# Tuning an antibody Fv against an acyl carrier protein

Target, acyl carrier protein from a Syntrophomonadaceae bacterium (residues unprefixed): MREKKSTLINVIREMVAEVLEIQLSTVSLDSRFGKDLKEDSLAVTEILLQLEEKYGIDIPEDTAQDIGTVRDLVEYMEKRFKEG

Starting Fv (heavy chain H: and light chain L:, each numbered sequentially): VH: EVQLQQSGPELVKPGASVKISCKASGYTSTYYTMNWMKQSPEKSLEWIGEIKSGTGSTTDNQKFKAKATLTVDKSSSTAYMQLKSLTSEDSAVYYCARSRLEYWGQGTSVTVSS VL: DIVLTQSPASLAVSLGQRATISCRASESVRFRRFNLMQWYQQKPGQPPKVLIYAASNLESGVPARFSGSGSGTDFSLNIHPVEEDDIAMYFCQQNLKRPLTFGGGTKLEIK

Structure prediction before any mutation:
């Protein structure tokens, strides 16, 4: 589980960096999508789409709207993996 | 300012291989997705695939999987596409474009003739 | 694969008039509140240039006479008023599913 969480963290951080075209070093778990990463809701939507495709899951619209940090996204994905 | 500079035109014989380069310049992140497109003489556009600069992982259009190999050299900010076993059907202009397809390279003309 | 069908294939419009280009997707390209459709202009010898992203958002630096509309499977690009500089090919492209796909193109001419 710890190795799986650290892998998920790296996957999400790299995905954020690639979608936003920013350096990986500027993407931390506490990075806020609206403030620290200077992205719009389309960029977050693209990240969610890539996560759905990569892991074969559906992310409910009402749940994902409360994701404000990279950590929130990691924790949400972990919750979904436990629920299957 | 972001620029994508592609390698020059290629005139080659059937059965040959070519390797097209796409060099990014400007001070943006070295973390991106590079996309490759083919534009046939009748002007149709086809997506060949993408490569993530950070991991080297690719997603290929199945139509081009046996034809094209995508690579990236992160240290030189250069992405490559190798096209193999060329036929006249491969004659086209090939483009690279980053992430959201908002910035395109100038295109590389490949002409396969006997 | 999501098939994009553009119409018309060719369009001749007088200067100052409205040009309307249609793009129909074989399945919805909506994800959440966004429609993941882009529009491009391509002039001879040049790469495509983004005009519209997410169906209706004007790319920075693109004149306001370009606009996009539509949702789900049906989309339109409007140019009003048409100017000589608008003579080009126009393409739609979807960003929802891999492989990414393009419409067949629409040639705009001035009559």
């Amino acid at each position: 589980m710890r190795e799986k969480k650290s892998t998920l963290i790296n996957v999400i951080r790299e995905m954020v960096a690639e979608v936003l075209e920013i350096q990986l070093s500027t993407v931390s778990l506490d990075s806020r999508f609206g403030k620290d990463l200077k992205e719009d809701s389309l960029a977050v939507t693209e990240i969610l789409l890539q996560l759905e495709e990569k892991y074969g899951i559906d992310i409910p619209e009402d749940t994902a709207q409360d994701i404000g940090t990279v950590r929130d996204l990691v924790e949400y994905m972990e919750k979904r993996f436990k629920e299957g | 300012e972001v620029q994508l500079q592609q390698s020059g035109p290629e005139l080659v014989k059937p059965g040959a291989s070519v390797k097209i380069s796409c060099k990014a310049s400007g001070y943006t992140s070295t973390y991106y997705t590079m996309n490759w497109m083919k534009q046939s003489p009748e002007k149709s556009l086809e997506w060949i695939g993408e490569i993530k600069s950070g991991t080297g992982s690719t997603t290929d259009n199945q139509k081009f999987k046996a034809k094209a190999t995508l690579t990236v050299d992160k240290s030189s900010s250069t992405a490559y596409m190798q096209l193999k076993s060329l036929t006249s059907e491969d004659s086209a202009v090939y483009y690279c474009a980053r992430s959201r397809l908002e910035y395109w390279g100038q295109g590389t003309s490949v002409t396969v003739s006997s | 694969d999501i098939v994009l069908t553009q119409s018309p294939a060719s369009l001749a419009v007088s200067l100052g008039q409205r040009a309307t280009i249609s793009c129909r997707a074989s399945e919805s390209v909506r994800f959440r509140r966004f429609n993941l459709m882009q529009w491009y202009q391509q002039k001879p010898g040049q790469p495509p240039k983004v005009l519209i992203y997410a169906a209706s958002n004007l790319e920075s630096g693109v004149p306001a006479r370009f606009s996009g509309s539509g949702s789900g499977t049906d989309f339109s690009l409007n140019i009003h008023p048409v100017e000589e500089d608008d003579i080009a090919m126009y393409f739609c492209q979807q960003n929802l599913k891999r492989p990414l796909t393009f419409g067949g193109g629409t040639k705009l001419e001035i009559k």

Every structure and binding effect described here was predicted by computation rather than measured.

## Mutant 1

The H:S99R + L:Y53F substitutions enhanced predicted affinity over the starting design, and this mutant became the running best. In CDR-H3, H:Ser99 had hydrogen-bonded to the target's Glu21; the longer, positive arginine lay against Val19 and formed a salt bridge with Glu46. Neighboring H:Arg100 gained a bridge to Asp40, while framework L:Phe53 kept little of the tyrosine's contact with Leu42. Charge pairing plausibly helped, although neither substitution was tested alone.

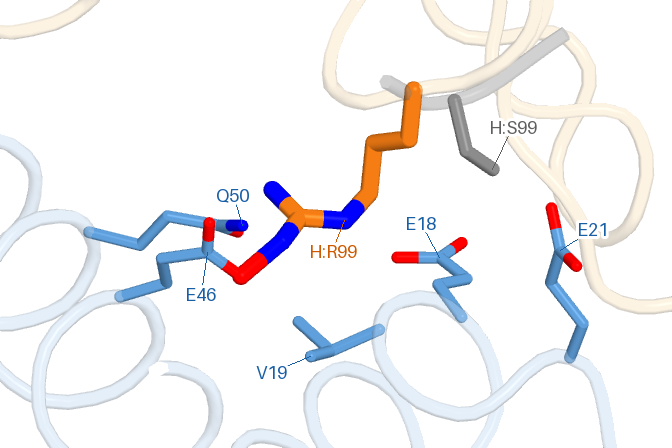
H:S99R near Val19, Glu21 and Glu46, with the old side chain gray, the new one orange and target residues blue. The close-ups each come from a single predicted structure, whose polar contacts are dashed; the text follows the consensus of the predictions, so the two can differ.

## Mutant 2

Had H:Y31S + H:G54V been adopted, the target would have been held more weakly, according to the prediction. In CDR-H1, serine kept the tyrosine's contacts with Ala17 and Glu18 but fell short of Leu24. In CDR-H2, valine added a contact with Glu14, apparently too little to offset losses that included H:Arg99's contact with Val19.

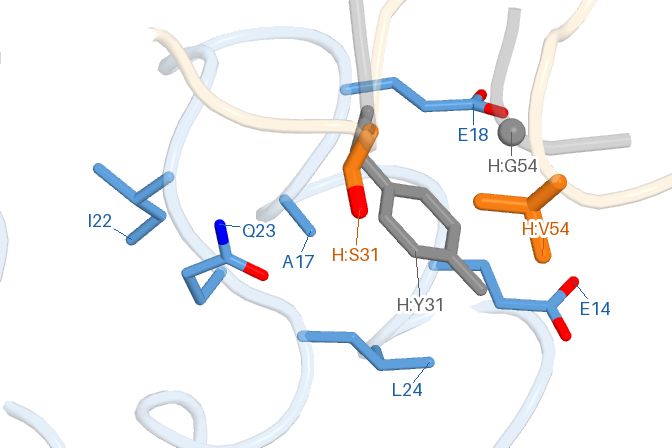
H:Y31S + H:G54V near target Glu14, Ala17, Glu18 and Leu24.

## Mutant 3

Carrying H:K52Y + H:R100N, the binder was predicted to bind far worse than the running best. H:Lys52 in CDR-H2 had paired with Glu18 and hydrogen-bonded to Gln50, while H:Arg100 had bridged Asp40 and Glu46. The mutant could not be placed reliably on the target, but removing two positive charges facing acidic residues was a likely cause.

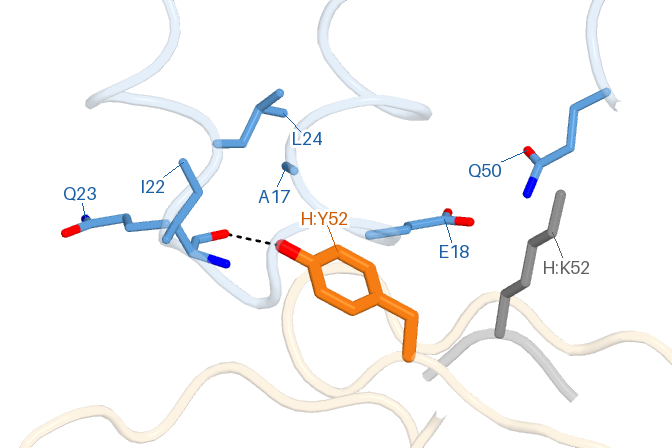
H:K52Y with target Glu18 and Gln50.

## Mutant 4

When H:Y27S + H:Y31M + L:F34I + L:L96V was tried, modelled binding held about steady, and the running best stood. In CDR-H1, H:Ser27 lost Glu21 and H:Met31 lost Leu24. L:Ile34 in CDR-L1 kept Thr45 but not Ser41 or Leu42, and L:Val96 in CDR-L3 withdrew to the edge of Leu49. These thinner contacts did not explain the unchanged outcome.

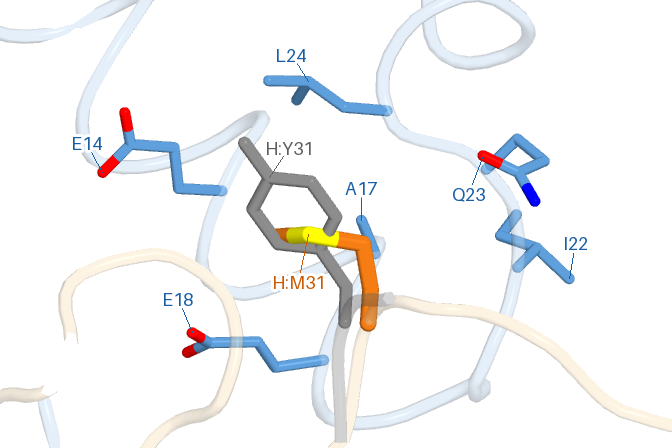
H:Y31M beside target Ala17, Glu18 and Leu24.

## Mutant 5

The computed verdict on H:T33I + H:G54V + L:F34H + L:R98K was improved binding, and all four were carried forward. H:Ile33 in CDR-H1 settled against Glu18, which threonine had only grazed, while H:Val54 found no consistent partner. L:His34 preserved the phenylalanine's packing with Ser41 and Leu42, and its polar ring added hydrogen bonds to Ser41 and Thr45. In CDR-L3, L:Lys98 formed a salt bridge with Glu53, which arginine had scarcely reached. The credit could not be divided.

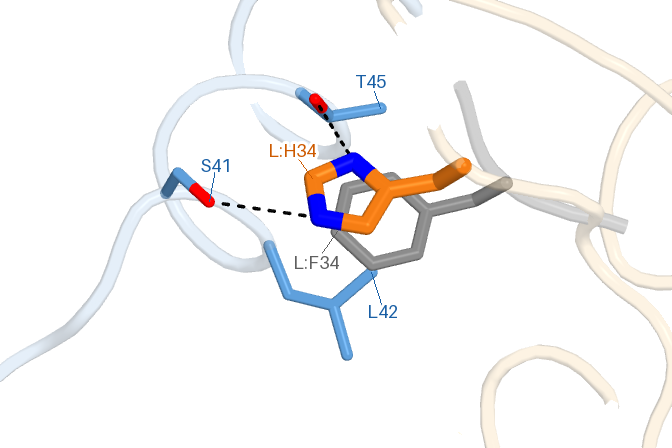
L:F34H beside target Ser41, Leu42 and Thr45.

## Mutant 6

Evaluating H:R98Q + L:F31I suggested far poorer predicted binding, and the pair was dropped. H:Arg98 in CDR-H3 had formed a salt bridge with Glu21, impossible for neutral glutamine. The ring of L:Phe31 in CDR-L1 had covered a largely nonpolar patch including Thr45, Leu48, Leu49 and Ile59. Either loss could have mattered, but no dependable complex emerged to show the new contacts.

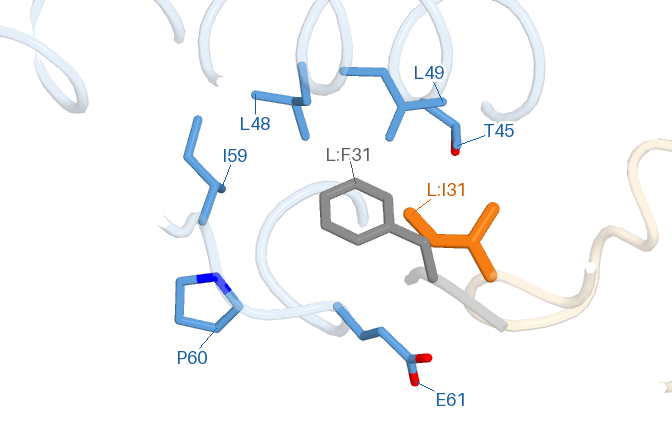
L:F31I among target Thr45, Leu48, Leu49 and Ile59.

## Mutant 7

The H:Y27N + H:S29G + H:Y31R + L:L36W substitutions sharply reduced predicted affinity and were not kept. H:Arg31 gained a salt bridge to Glu14 but left Leu24, and L:Trp36 in CDR-L1 extended the leucine's Thr45 contact to Leu42 and Glu46. However, H:Asn27 lost Glu21, and H:Gly29 lost the serine's hydrogen bonds to the backbone of Ile22 and Gln23. Loosening CDR-H1 may have outweighed the additions.

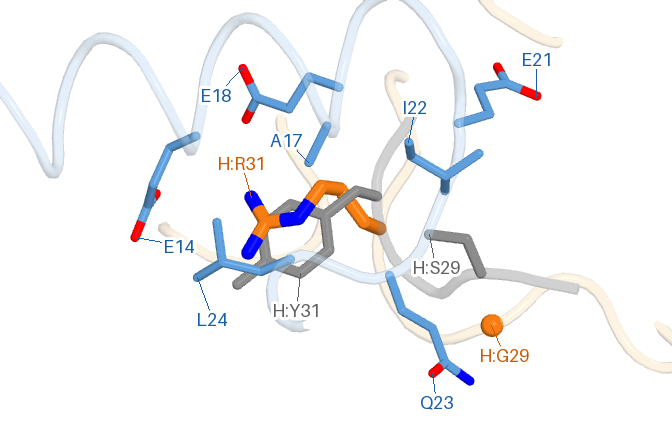
H:Y31R + H:S29G near target Glu14, Ile22 and Gln23.

## Mutant 8

With H:Y31S + H:T55S adopted, the target was expected to be held more tightly, making this the running best. H:Ser31 traded the tyrosine's broad packing for a hydrogen bond to the Ile22 backbone, retaining Ala17. In CDR-H2, H:Thr55 had merely brushed Glu14; now the backbones of H:Ser55 and H:Val54 both hydrogen-bonded to Glu18. Smaller side chains perhaps let the loops settle differently. Because H:Y31S had accompanied a loss in mutant 2, shrinking that residue was no guarantee of improvement.

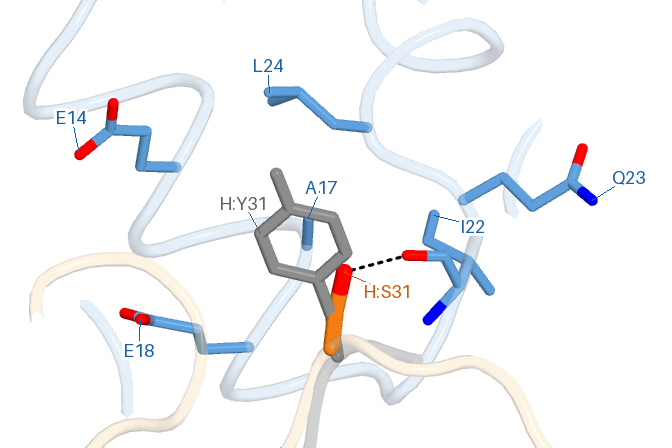
H:Y31S beside target Ala17, Glu18 and Ile22.

## Mutant 9

Carrying H:S53T + H:S55N, the binder bound far worse in the model than the running best, which was retained. Threonine at H:53, like serine, hardly met Glu18. H:Asn55 lost the backbone hydrogen bond to Glu18 and only skimmed Glu14, while H:Thr59 lost its bond to Glu53. Extra bulk may have unseated CDR-H2, although the contacts did not fully explain so large a drop.

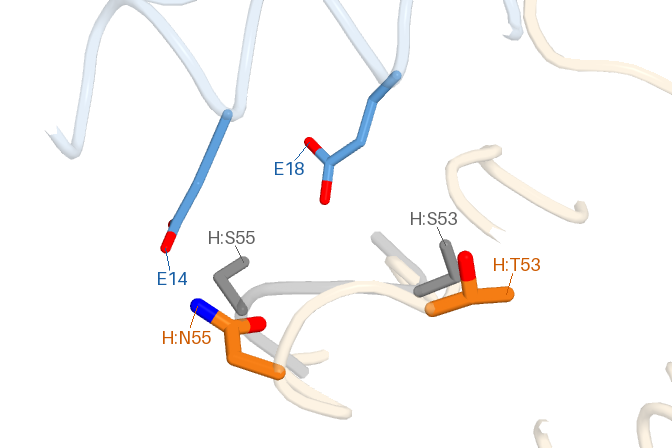
H:S53T + H:S55N with target Glu14 and Glu18.

## Mutant 10

When H:S31Y + H:R99L + H:E102R + L:H34F was tried, modelled binding fell, and none was kept. The restored aromatic rings packed against the target but gave up hydrogen bonds, H:Tyr31 to Ile22 and L:Phe34 to Ser41 and Leu42. H:Leu99 still contacted Glu21 but lacked the arginine's salt bridge, by then made with Glu39. A new bridge from H:Arg102 in CDR-H3 to Asp40 apparently did not compensate.

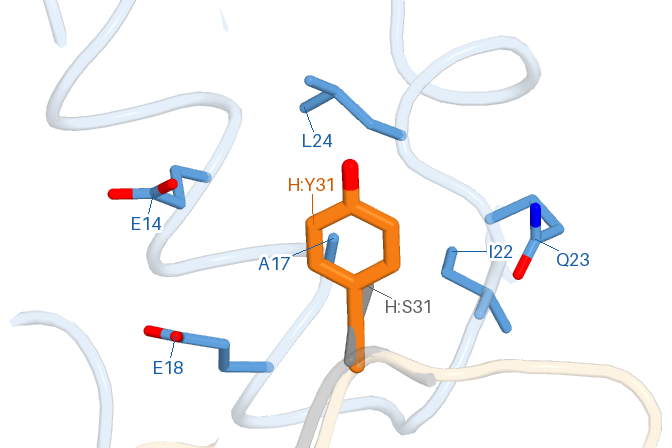
H:S31Y near target Ala17, Glu18, Ile22 and Leu24.

## Mutant 11

The predicted verdict on L:R32I + L:L36T was greatly reduced binding, leaving the running best unchanged. In CDR-L1, L:Arg32 had hydrogen-bonded to Thr45 and, backbone to backbone, to Glu61. Isoleucine rested against Leu48 and Glu61 but made neither bond, and the shorter L:Thr36 no longer reached Thr45. Both substitutions thus withdrew from Thr45, a plausible source of the loss.

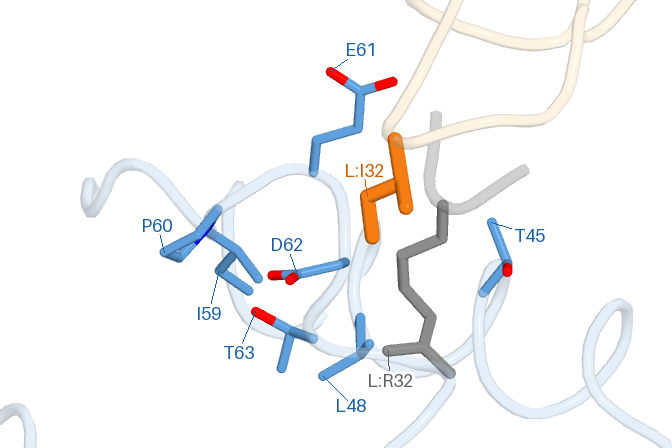
L:R32I beside target Thr45, Leu48 and Glu61.

## Mutant 12

Modelling H:R100K + L:F31T suggested much poorer binding, so both were discarded. Lysine preserved the positive charge and still touched Glu46, yet lost the arginine's salt bridge there and its contact with Leu42. Equal charge did not ensure equal geometry. L:Thr31 kept only Thr45, giving up the ring's contacts with Leu49, Ile59 and Glu61.

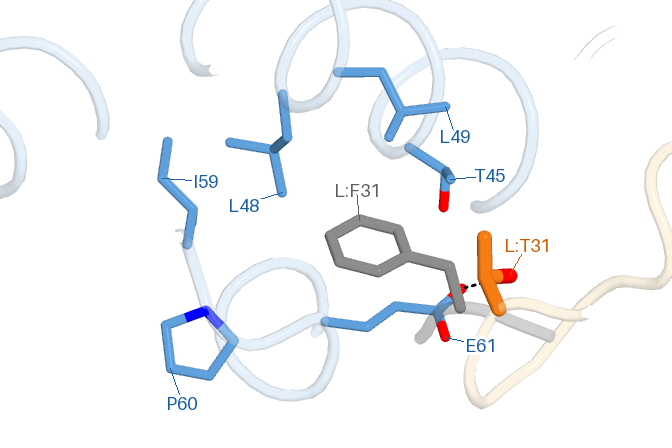
L:F31T near target Thr45, Leu49, Ile59 and Glu61.

## Mutant 13

The H:R99S + L:F31S substitutions severely reduced predicted affinity and were set aside. The mutant's position on the target was too uncertain to assign contacts. Presumably, a small neutral serine could replace neither the bridge from H:Arg99 to Glu39 nor the hydrophobic cover that L:Phe31 gave Leu49 and Ile59.

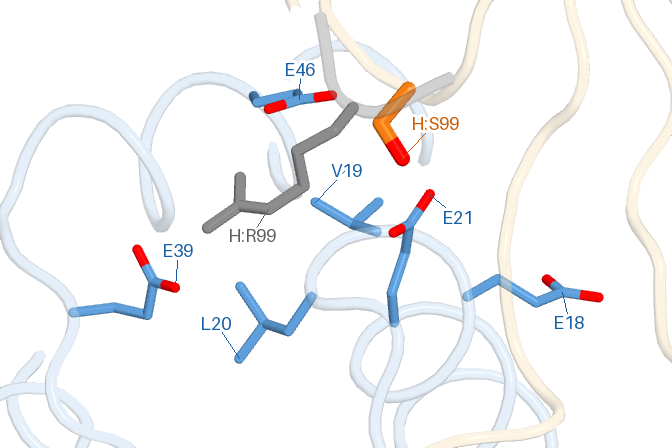
H:R99S near target Glu21 and Glu39, with the mutant superimposed on the earlier design's pose.

## Mutant 14

Had H:R99H + L:R32L been adopted, the predicted hold on the target would have been far weaker. Again, no trustworthy arrangement emerged. Histidine, shorter and mostly uncharged, was probably a poor substitute for arginine opposite Glu39, and leucine had no side-chain donor to replace the hydrogen bond from L:Arg32 to Thr45.

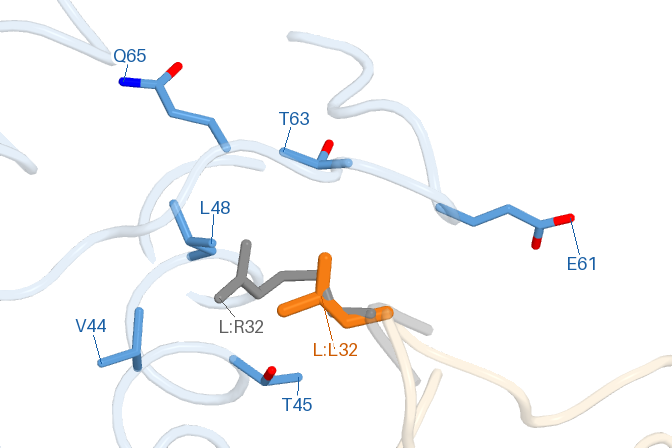
L:R32L near target Thr45, Leu48 and Glu61, with the mutant superimposed on the earlier design's pose.

## Mutant 15

Carrying H:R100G + L:R30T, the binder was computed to bind far worse than the running best, which stood. Neither new residue kept a lasting contact with the target. H:Arg100 had lain against Leu42 and paired with Glu46, whereas L:Arg30 in CDR-L1 had only grazed Glu61. The heavy-chain substitution removed more, though its effect was not isolated.

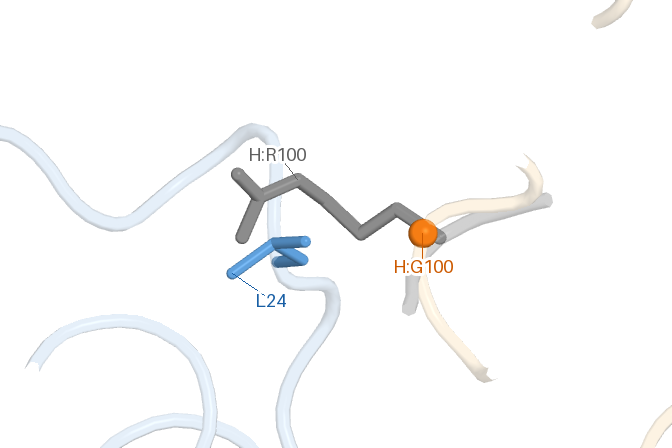
H:R100G with target Leu24, the earlier binder superimposed on the mutant's pose.

## The final design

Mutant 8 was the overall best, with far better predicted binding than the start. It carried H:Y31S + H:T33I + H:G54V + H:T55S + H:S99R + L:F34H + L:Y53F + L:R98K.

Final sequence: VH: EVQLQQSGPELVKPGASVKISCKASGYTSTSYIMNWMKQSPEKSLEWIGEIKSVSGSTTDNQKFKAKATLTVDKSSSTAYMQLKSLTSEDSAVYYCARRRLEYWGQGTSVTVSS VL: DIVLTQSPASLAVSLGQRATISCRASESVRFRRHNLMQWYQQKPGQPPKVLIFAASNLESGVPARFSGSGSGTDFSLNIHPVEEDDIAMYFCQQNLKKPLTFGGGTKLEIK

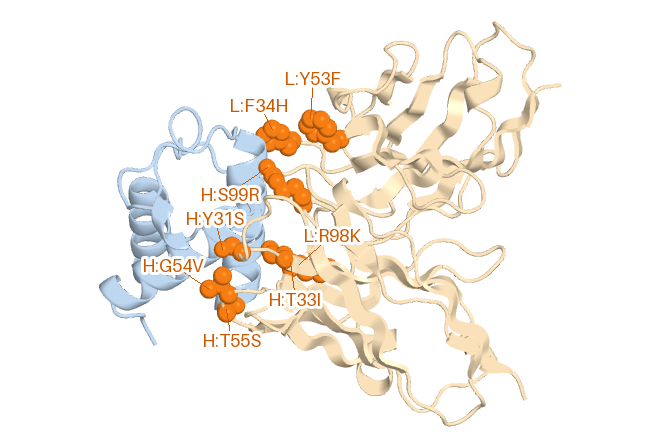
The final complex, with the target pale blue, the binder pale orange and side chains differing from the start as orange spheres.

## What the target wanted

The predictions favored well-placed positive side chains facing the target's glutamates: H:Arg98 at Glu21, H:Arg99 at Glu39, H:Arg100 at Glu46, L:Lys98 at Glu53 and H:Lys52 beside Glu18. Along the helix from Ser41 to Leu49, they favored aromatic L:Phe31, aliphatic L:Leu36 and the hydrogen bonding of L:Arg32 and L:His34. Around Glu18 and Ile22, they favored small serines at H:29, H:31 and H:55, supported by nonpolar H:Ile33 and H:Val54.

They disfavored replacing the CDR-H3 arginines, shrinking L:Phe31, making L:32 hydrophobic or enlarging the CDR-H2 serines, and an extra salt bridge did not rescue mutants that lost established contacts. Since substitutions always came in groups, each single-position preference remained an inference.